# Reading an antibody interface with a thioesterase

The starting design was an antibody Fv set against a thioesterase from Gammaproteobacteria, lying across a helix near the target's N-terminus and several neighbouring loops.

Target sequence: MDAERAERILQRLNASNRNTLMETIGISYTAVGEDFLEARMEIGPVVHQPMGILHGGASAALAESVGSAASALQLDLDRQFAVGMALDIQHLKSVRSGAVTARAEAIHLGRSTHLWDIRLRDEQDRTIAVSRLSMMVLDRSD

Starting design: VH: QVQLQESGPGLVKPSQTLSLTCSFSGFSFSNPSSAVGWIRQPSGKGLEWLAHIFADDDKDYNPSLKSRLTISKDTSKNQVSLKITSVTAADTAVYFCARATSYFSPFTDWGQGTLVTVSS VL: DIQMTQSTSSLSASVGDRVTITCRASQDIKNRLSWYQQKPGKAVKLLIYYASILQSGVPSRFSGSGSGTDYTLTISSLQQEDFATYFCLQYYDDVFTFGQGTKLEIK

Predicted complex (target, then binder):
């Protein structure tokens, strides 16, 4: 993908975060290609759980966000939309500070279902969680 | 329903500029990744992609023809235009416009095509 | 540029036959391949996208398969209305490339 085109896509995705959960918890999209999307989330008090480590639910929100946006990029948004159907996530390491990067890669892009493999990594590129997201693709009816 | 219709001059003299317009309905450029492109087919030959333009004004051109091509859009009129400069007989073809639904989609809906002949 | 090759320029078959048309890419295109049907006097019709997904309204006798560099369009039981020229298109990079076309003639 052309670098200038990738940048325009990311700017548009990040602009759509205004006044949403993604803005509140600090999710931004950082890389895009034909079958992948990456997002980043800063780790601080907004996304901590009571023991001062990254909340597992914030990691899940990051995974859901990057997978949902990746699906939307594949669709004819005039006639279709996608909704989350199922998310699973396995938390493998705790992290207290820095940032998390999530990369969604397409497993399956079908007529009615998208399946994303999502890996979450810390700033040292260590895997802190793995996730899978199923999206249902629906037609707009009127 | 998605519809696209090509409009062109029919006949163009060599060395002139060929101007084509694609008028469409049933979709809009509200989705920035939506695109309209141009494809041509000389008589008895295959399809050749020329260019496409996205709703956010990003563009791609066939590298072998890029110096002669200009694609543009008028969002308020639901139109996309293509200009080909310095035409020759080799530019005689049926010209199609077609819609792509995202950055990552192929052409999904095509017009019927319009014949353009380059002749003295 | 990614080159797309349809090595067979024309193919003859009878109604009811199973027909395959092949398309080869010069590099891995990650299933970003579509198949089109062109009949004289009609708009070009999308049949298959993402290598194997049937476009809405296309008869189920059409199917697509393949991955990487090698892709196939199959018509499981040929009908009279299926005589046409078939093109593949790669849409993996920003420069789209069609195959040369395969004309399907019905005996």
């Amino acid at each position: 993908m052309d670098a200038e085109r990738a940048e325009r896509i990311l700017q548009r995705l990040n602009a759509s975060n205004r006044n949403t959960l993604m803005e509140t918890i600090g999710i931004s999209y950082t890389a895009v290609g034909e079958d992948f999307l990456e997002a980043r989330m800063e780790i601080g008090p907004v996304v901590h759980q009571p023991m001062g480590i990254l909340h597992g639910g914030a990691s899940a929100a990051l995974a859901e966000s990057v997978g949902s946006a990746a699906s939307a990029l594949q669709l004819d948004l005039d006639r279709q939309f996608a909704v989350g159907m199922a998310l699973d996530i396995q938390h493998l390491k705790s992290v207290r500070s820095g940032a998390v990067t999530a990369r969604a890669e397409a497993i399956h892009l079908g007529r009615s279902t998208h399946l994303w493999d999502i890996r979450l990594r810390d700033e040292q590129d260590r895997t802190i969680a793995v996730s899978r997201l199923s999206m249902m693709v629906l037609d707009r009816s009127d | 329903q998605v519809q696209l219709q090509e409009s062109g001059p029919g006949l163009v003299k060599p060395s002139q500029t060929l101007s084509l317009t694609c008028s469409f309905s049933g979709f809009s450029f509200s989705n920035p990744s939506s695109a309209v492109g141009w494809i041509r087919q000389p008589s008895g030959k295959g399809l050749e992609w020329l260019a496409h333009i996205f709703a956010d004004d990003d563009k791609d051109y066939n590298p072998s023809l890029k110096s002669r091509l200009t694609i543009s859009k008028d969002t308020s009129k639901n139109q996309v235009s293509l200009k080909i400069t310095s035409v020759t007989a080799a530019d005689t073809a049926v010209y199609f416009c077609a819609r792509a639904t995202s950055y990552f989609s192929p052409f999904t809906d095509w017009g019927q095509g319009t014949l353009v002949t380059v002749s003295s | 540029d990614i080159q797309m090759t349809q090595s067979t320029s024309s193919l003859s078959a009878s109604v009811g036959d199973r027909v395959t048309i092949t398309c080869r890419a010069s590099q891995d295109i990650k299933n970003r391949l579509s198949w089109y049907q062109q009949k004289p006097g009609k708009a070009v019709k999308l049949l298959i996208y993402y290598a194997s997904i049937l476009q809405s309204g296309v008869p189920s006798r059409f199917s697509g398969s393949g991955s990487g560099t090698d892709y196939t369009l199959t018509i499981s039981s040929l009908q009279q209305e299926d005589f046409a020229t078939y093109f593949c298109l790669q849409y993996y990079d920003d420069v789209f490339t069609f195959g040369q076309g395969t004309k399907l003639e019905i005996k």

Binder residues are labelled heavy or light and numbered sequentially along each chain; all others belong to the target. Heavy Asp56, Asp58 and Asp60 in CDR-H2 faced the target's basic Arg5, Arg8 and Arg12. CDR-H3 supplied aromatic packing and reached the acidic target pair Asp76 and Asp78, while CDR-L2 rested on target Leu109 to Arg111.

All structures and outcomes here were computed, and none was confirmed by experiment.

## 1. Heavy 99

The first variant had glycine in place of heavy Arg99, which had formed salt bridges with target Asp76 and Asp78 while lying near the like-charged Arg79. It ranked lower than the starting design. Glycine made no steady contact, so the lost charge pairing was the likely cost.

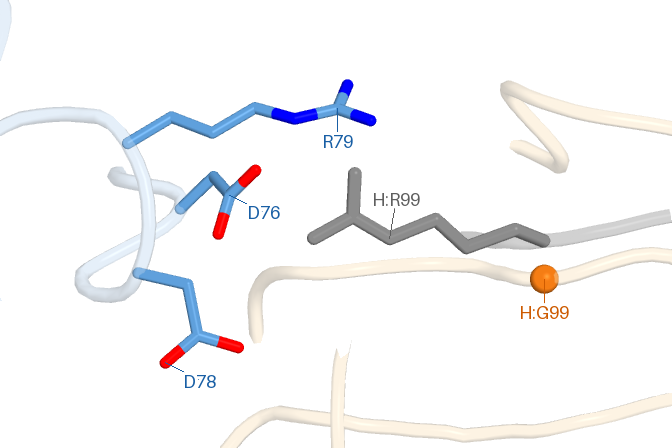
Glycine (new, orange) in place of heavy Arg99 (old, gray), with target Asp76, Asp78 and Arg79 in blue. These views use one predicted model apiece and draw its polar contacts as dashes; the text counts only contacts that most of the models share.

## 2. Heavy 54 and 104

Isoleucine stood in place of heavy Phe54, which had rested against target Arg5, and leucine in place of heavy Phe104, which had nestled among Met1, Gly33, Glu34, Leu73 and Gln74. Predicted affinity fell sharply. No reliable binding pose emerged. Smaller aliphatic side chains may have filled these sites poorly, though neither substitution was tested alone.

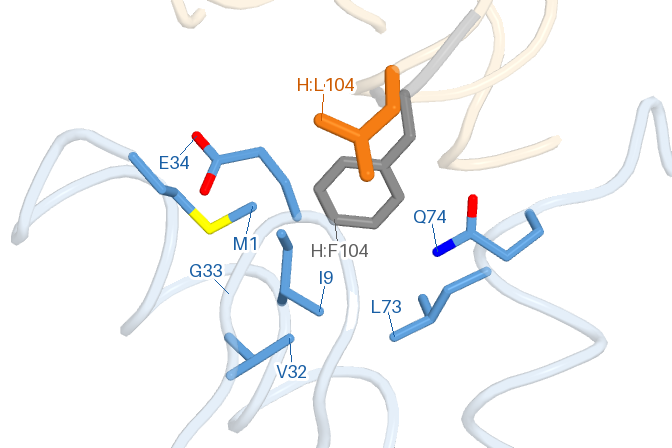
Leucine in place of heavy Phe104, among target Met1, Gly33, Glu34, Leu73 and Gln74.

## 3. Light 32

Isoleucine went in place of light Arg32, a hydrogen-bond partner of target Gln74 and the Glu34 backbone. The variant was predicted to bind far worse. Its placement was uncertain, but isoleucine's side chain cannot donate hydrogen bonds, which suggested that a long polar residue mattered here.

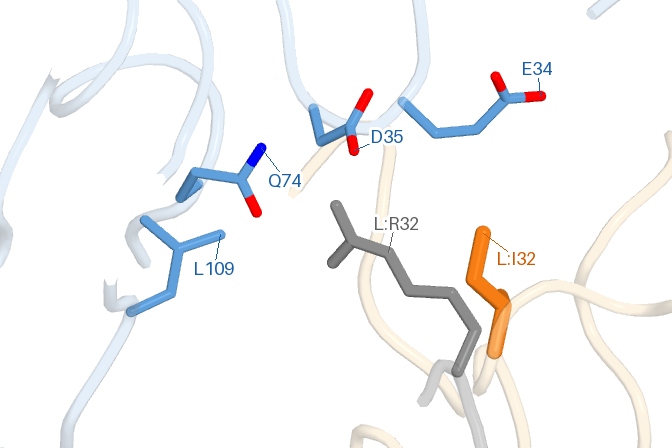
Isoleucine in place of light Arg32, near target Glu34, Asp35 and Gln74.

## 4. Heavy 99 and 104

This variant carried histidine in place of heavy Arg99, the partner of target Asp76 and Asp78, and asparagine in place of heavy Phe104, the ring beside Met1 and Leu73. It ranked far lower, leaving the starting design as the running best. The complex could not be modelled with confidence; losing the charge, the ring or both may have been responsible.

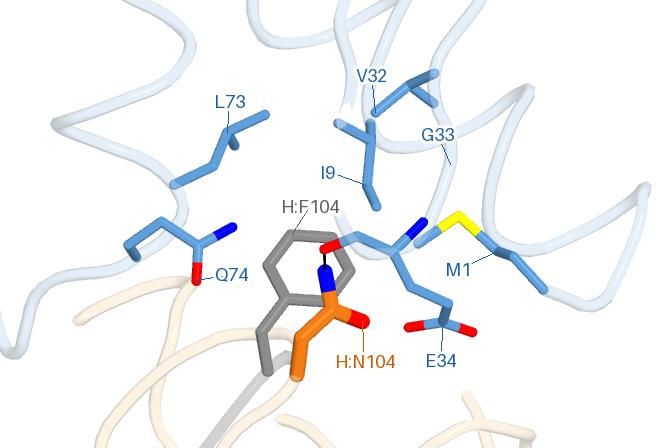
Asparagine in place of heavy Phe104, among target Met1, Glu34, Leu73 and Gln74.

## 5. Heavy 34 and light 49

Lysine came in place of heavy Ser34, which had only grazed target Asp78, and glutamate in place of light Tyr49, a framework residue that had brushed Arg111. Predicted affinity rose, and both substitutions entered the running best.

The lysine took over the salt bridges to Asp76 and Asp78 from heavy Arg99, while the glutamate made no steady contact. A better-placed positive charge was a plausible explanation, although the two effects were not separated.

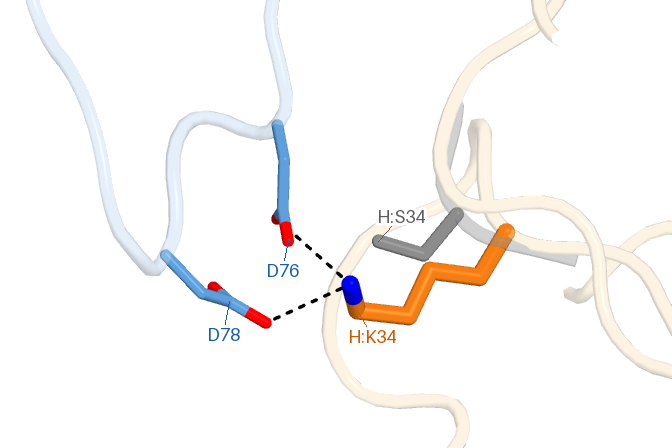
Lysine in place of heavy Ser34, beside target Asp76 and Asp78.

## 6. Heavy 34 and light 50

Isoleucine was put in place of heavy Lys34, which had bridged that acidic pair, and phenylalanine in place of light Tyr50, which had lain against target Leu109. Together they were predicted to weaken binding greatly. Phenylalanine kept the Leu109 contact, but isoleucine scarcely reached Asp78. This pointed to the missing charge, even though heavy Arg99 regained Asp76.

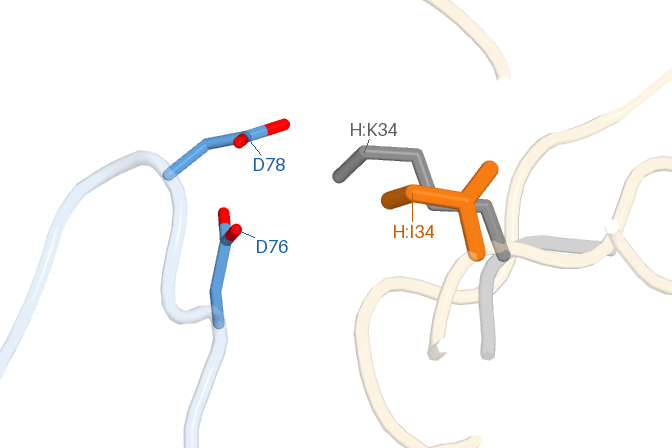
Isoleucine in place of heavy Lys34, beside target Asp76 and Asp78.

## 7. Heavy 34 and light 50 again

Next came asparagine in place of heavy Lys34 and tryptophan in place of light Tyr50, altering the same contacts with the target aspartates and Leu109. The variant ranked far below the running best. With no trustworthy pose, contacts could not explain why. Charge loss was again a candidate, as was the bulkier ring.

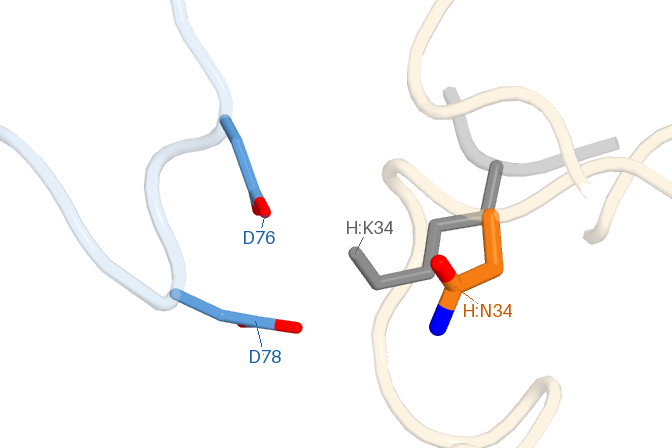
Asparagine in place of heavy Lys34, overlaid on the earlier design's pose, with target Asp76 and Asp78.

## 8. Heavy 101 and light 32

Lysine appeared in place of both heavy Thr101, which had touched target Asp76, and light Arg32, which had packed against Glu34 and hydrogen-bonded to its backbone and to Gln74. Predicted affinity fell. The Asp76 contact and both hydrogen bonds survived, but the Glu34 packing did not. Arginine's broad guanidinium group may have fitted better, though either substitution could have contributed.

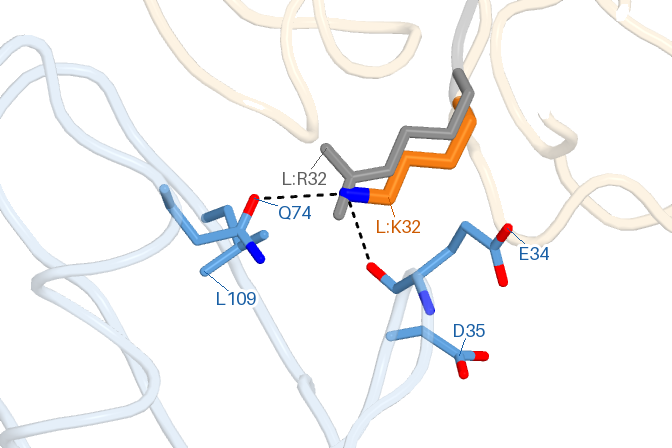
Lysine in place of light Arg32, near target Glu34, Asp35 and Gln74.

## 9. Heavy 99 again

Glycine was retried in place of heavy Arg99, which now merely lay near target Arg79. The substitution was predicted to be harmless, ranking about level, and was not kept. Glycine had no lasting contact, and heavy Ser30 gained a hydrogen bond to Asp78. The contrast with variant 1 suggested that heavy Lys34 had made the arginine dispensable: a substitution's cost depended on its neighbours.

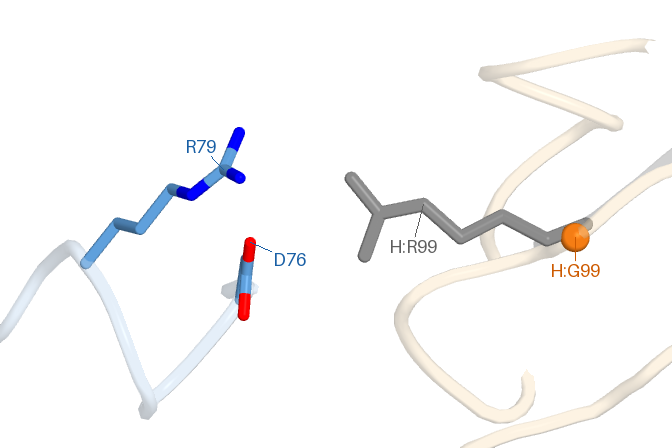
Glycine in place of heavy Arg99, with target Asp76 and Arg79.

## 10. Heavy 58 and 104

Leucine went in place of heavy Asp58, then salt-bridged to target Arg5 and Arg8, and tyrosine in place of heavy Phe104, which sat among Met1, Leu73 and their neighbours. The pair was predicted to be harmful. Tyrosine preserved the packing and added a hydrogen bond to the Gly33 backbone, while leucine lay against Glu4, Arg5 and Arg8. The lost salt bridges probably outweighed any gain.

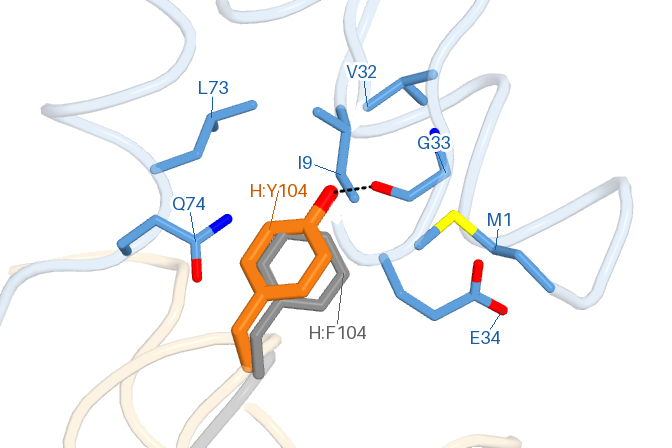
Tyrosine in place of heavy Phe104, among target Met1, Gly33, Glu34, Leu73 and Gln74.

## 11. Heavy 32 and light 53

This variant had phenylalanine in place of heavy Pro32, which had touched target Arg12, and threonine in place of light Ile53, which had covered Gly110 and Arg111. Predicted affinity was essentially unchanged, and the running best stood. Both positions kept their packing, and threonine hydrogen-bonded to the Leu109 backbone. Heavy Phe54 lost contact with Arg5, possibly offsetting that bond.

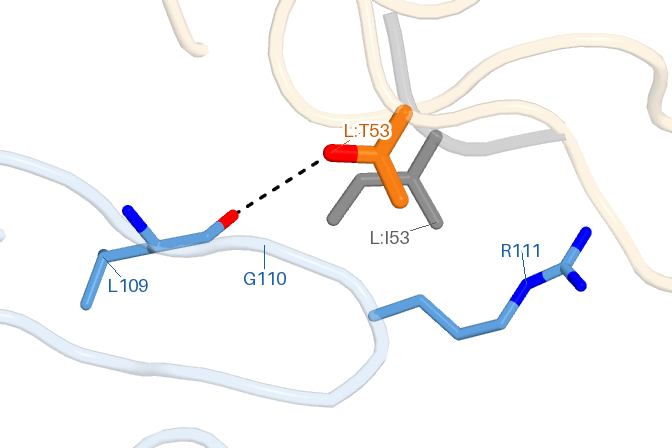
Threonine in place of light Ile53, beside target Leu109, Gly110 and Arg111.

## 12. Light 53

Threonine in place of light Ile53, against target Gly110 and Arg111, was then tested alone. It was predicted to strengthen binding and joined the running best. Threonine again kept the packing and bonded to the Leu109 backbone, probably because it offers a hydroxyl on a similarly branched side chain. By inference, phenylalanine at heavy 32 had cancelled this benefit in variant 11.

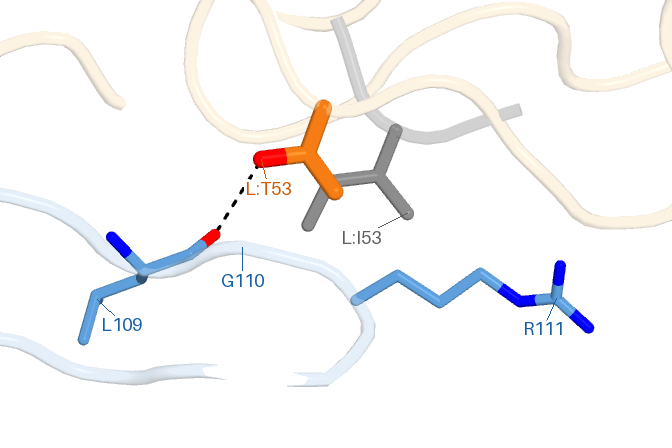
Threonine in place of light Ile53, with target Leu109 through Arg111.

## 13. Heavy 101 and light 94

Arginine came in place of heavy Thr101, beside target Asp76, and tryptophan in place of light Asp94, which had bonded to Arg5 and the Asp2 backbone but sat near the like-charged Glu34. The variant ranked higher and became the running best.

Arginine lay along Leu75 and Asp76 and hydrogen-bonded to the Gln74 backbone, while tryptophan covered Met1 and Glu34. Broader packing and less repulsion may have repaid the lost polar contacts, including the bond from light Arg32 to Glu34. Neither substitution could be credited alone.

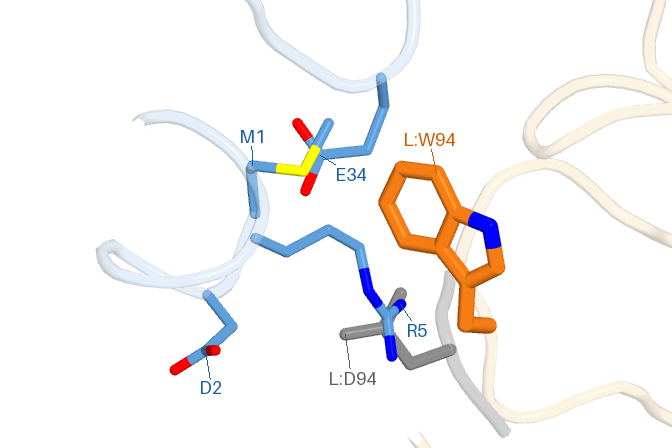
Tryptophan in place of light Asp94, near target Met1, Asp2, Arg5 and Glu34.

## 14. Heavy 32 and 101

Phenylalanine in place of heavy Pro32, next to target Arg12, was combined with proline in place of heavy Arg101, which had run along Gln74 to Asp76. Predicted affinity dropped steeply. Phenylalanine touched Arg12 and Leu73, but proline reached only Asp76, and heavy Lys34 lost its bridge to that residue. Proline removed a charge and may also have distorted CDR-H3.

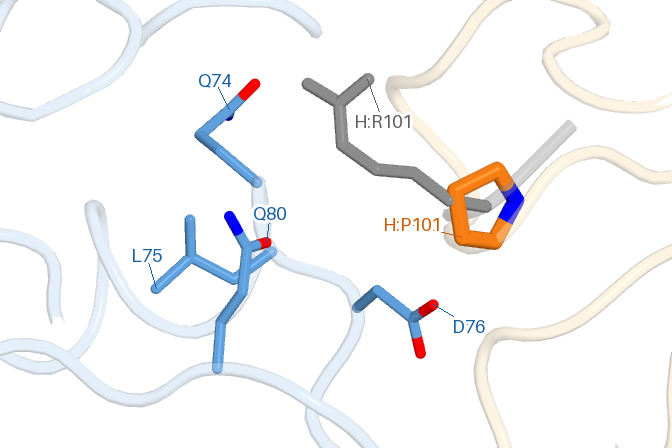
Proline in place of heavy Arg101, beside target Gln74, Leu75 and Asp76.

## 15. Heavy 58 and 99

Glutamine stood in place of heavy Asp58, the partner of target Arg5 and Arg8, and asparagine in place of heavy Arg99, which by now bridged Asp76 again. This variant was predicted to bind much worse. Glutamine touched both arginines without salt bridges, asparagine made no steady contact, and heavy Arg101 lost its hold on Gln74 and Leu75. Removing charge pairs at both patches was the likely cause.

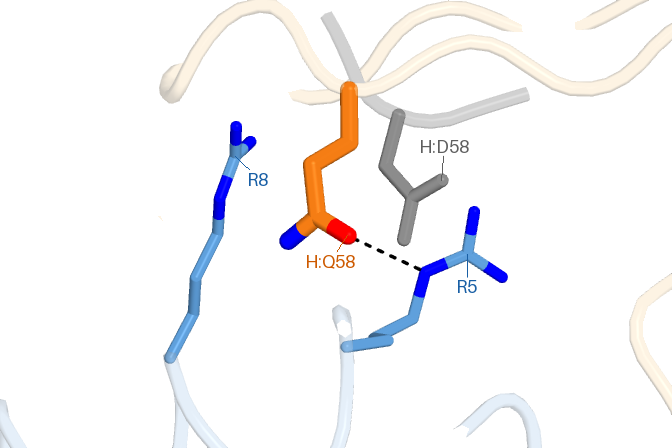
Glutamine in place of heavy Asp58, beside target Arg5 and Arg8.

## The final design and what the target wanted

Variant 13 was the overall best, ranking far above the start with a confidently predicted interface. It carried heavy Lys34 and Arg101 and light Glu49, Thr53 and Trp94.

Final design: VH: QVQLQESGPGLVKPSQTLSLTCSFSGFSFSNPSKAVGWIRQPSGKGLEWLAHIFADDDKDYNPSLKSRLTISKDTSKNQVSLKITSVTAADTAVYFCARARSYFSPFTDWGQGTLVTVSS VL: DIQMTQSTSSLSASVGDRVTITCRASQDIKNRLSWYQQKPGKAVKLLIEYASTLQSGVPSRFSGSGSGTDYTLTISSLQQEDFATYFCLQYYDWVFTFGQGTKLEIK

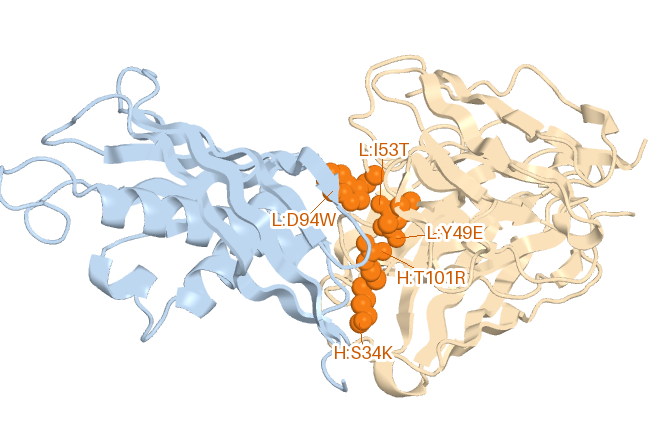
The final complex, with the target pale blue, the binder pale orange and side chains that differ from the start as orange spheres.

The predictions favored matching two oppositely charged patches: acidic residues at heavy 56, 58 and 60 for target Arg5, Arg8 and Arg12, and lysine at heavy 34 for Asp76 and Asp78, with arginine at heavy 101 alongside. Heavy Arg99 appeared dispensable in one design that already had this lysine.

Around those charges, they favored aromatic residues at heavy 54 and 104 and light 94, arginine at light 32, and threonine at light 53 to meet the target backbone. The changes to avoid were neutralizing heavy 34 or 58, shrinking heavy 104, and placing isoleucine at light 32 or proline at heavy 101. Most of these preferences came from paired substitutions; the most direct evidence concerned heavy 99 and light 32 and 53.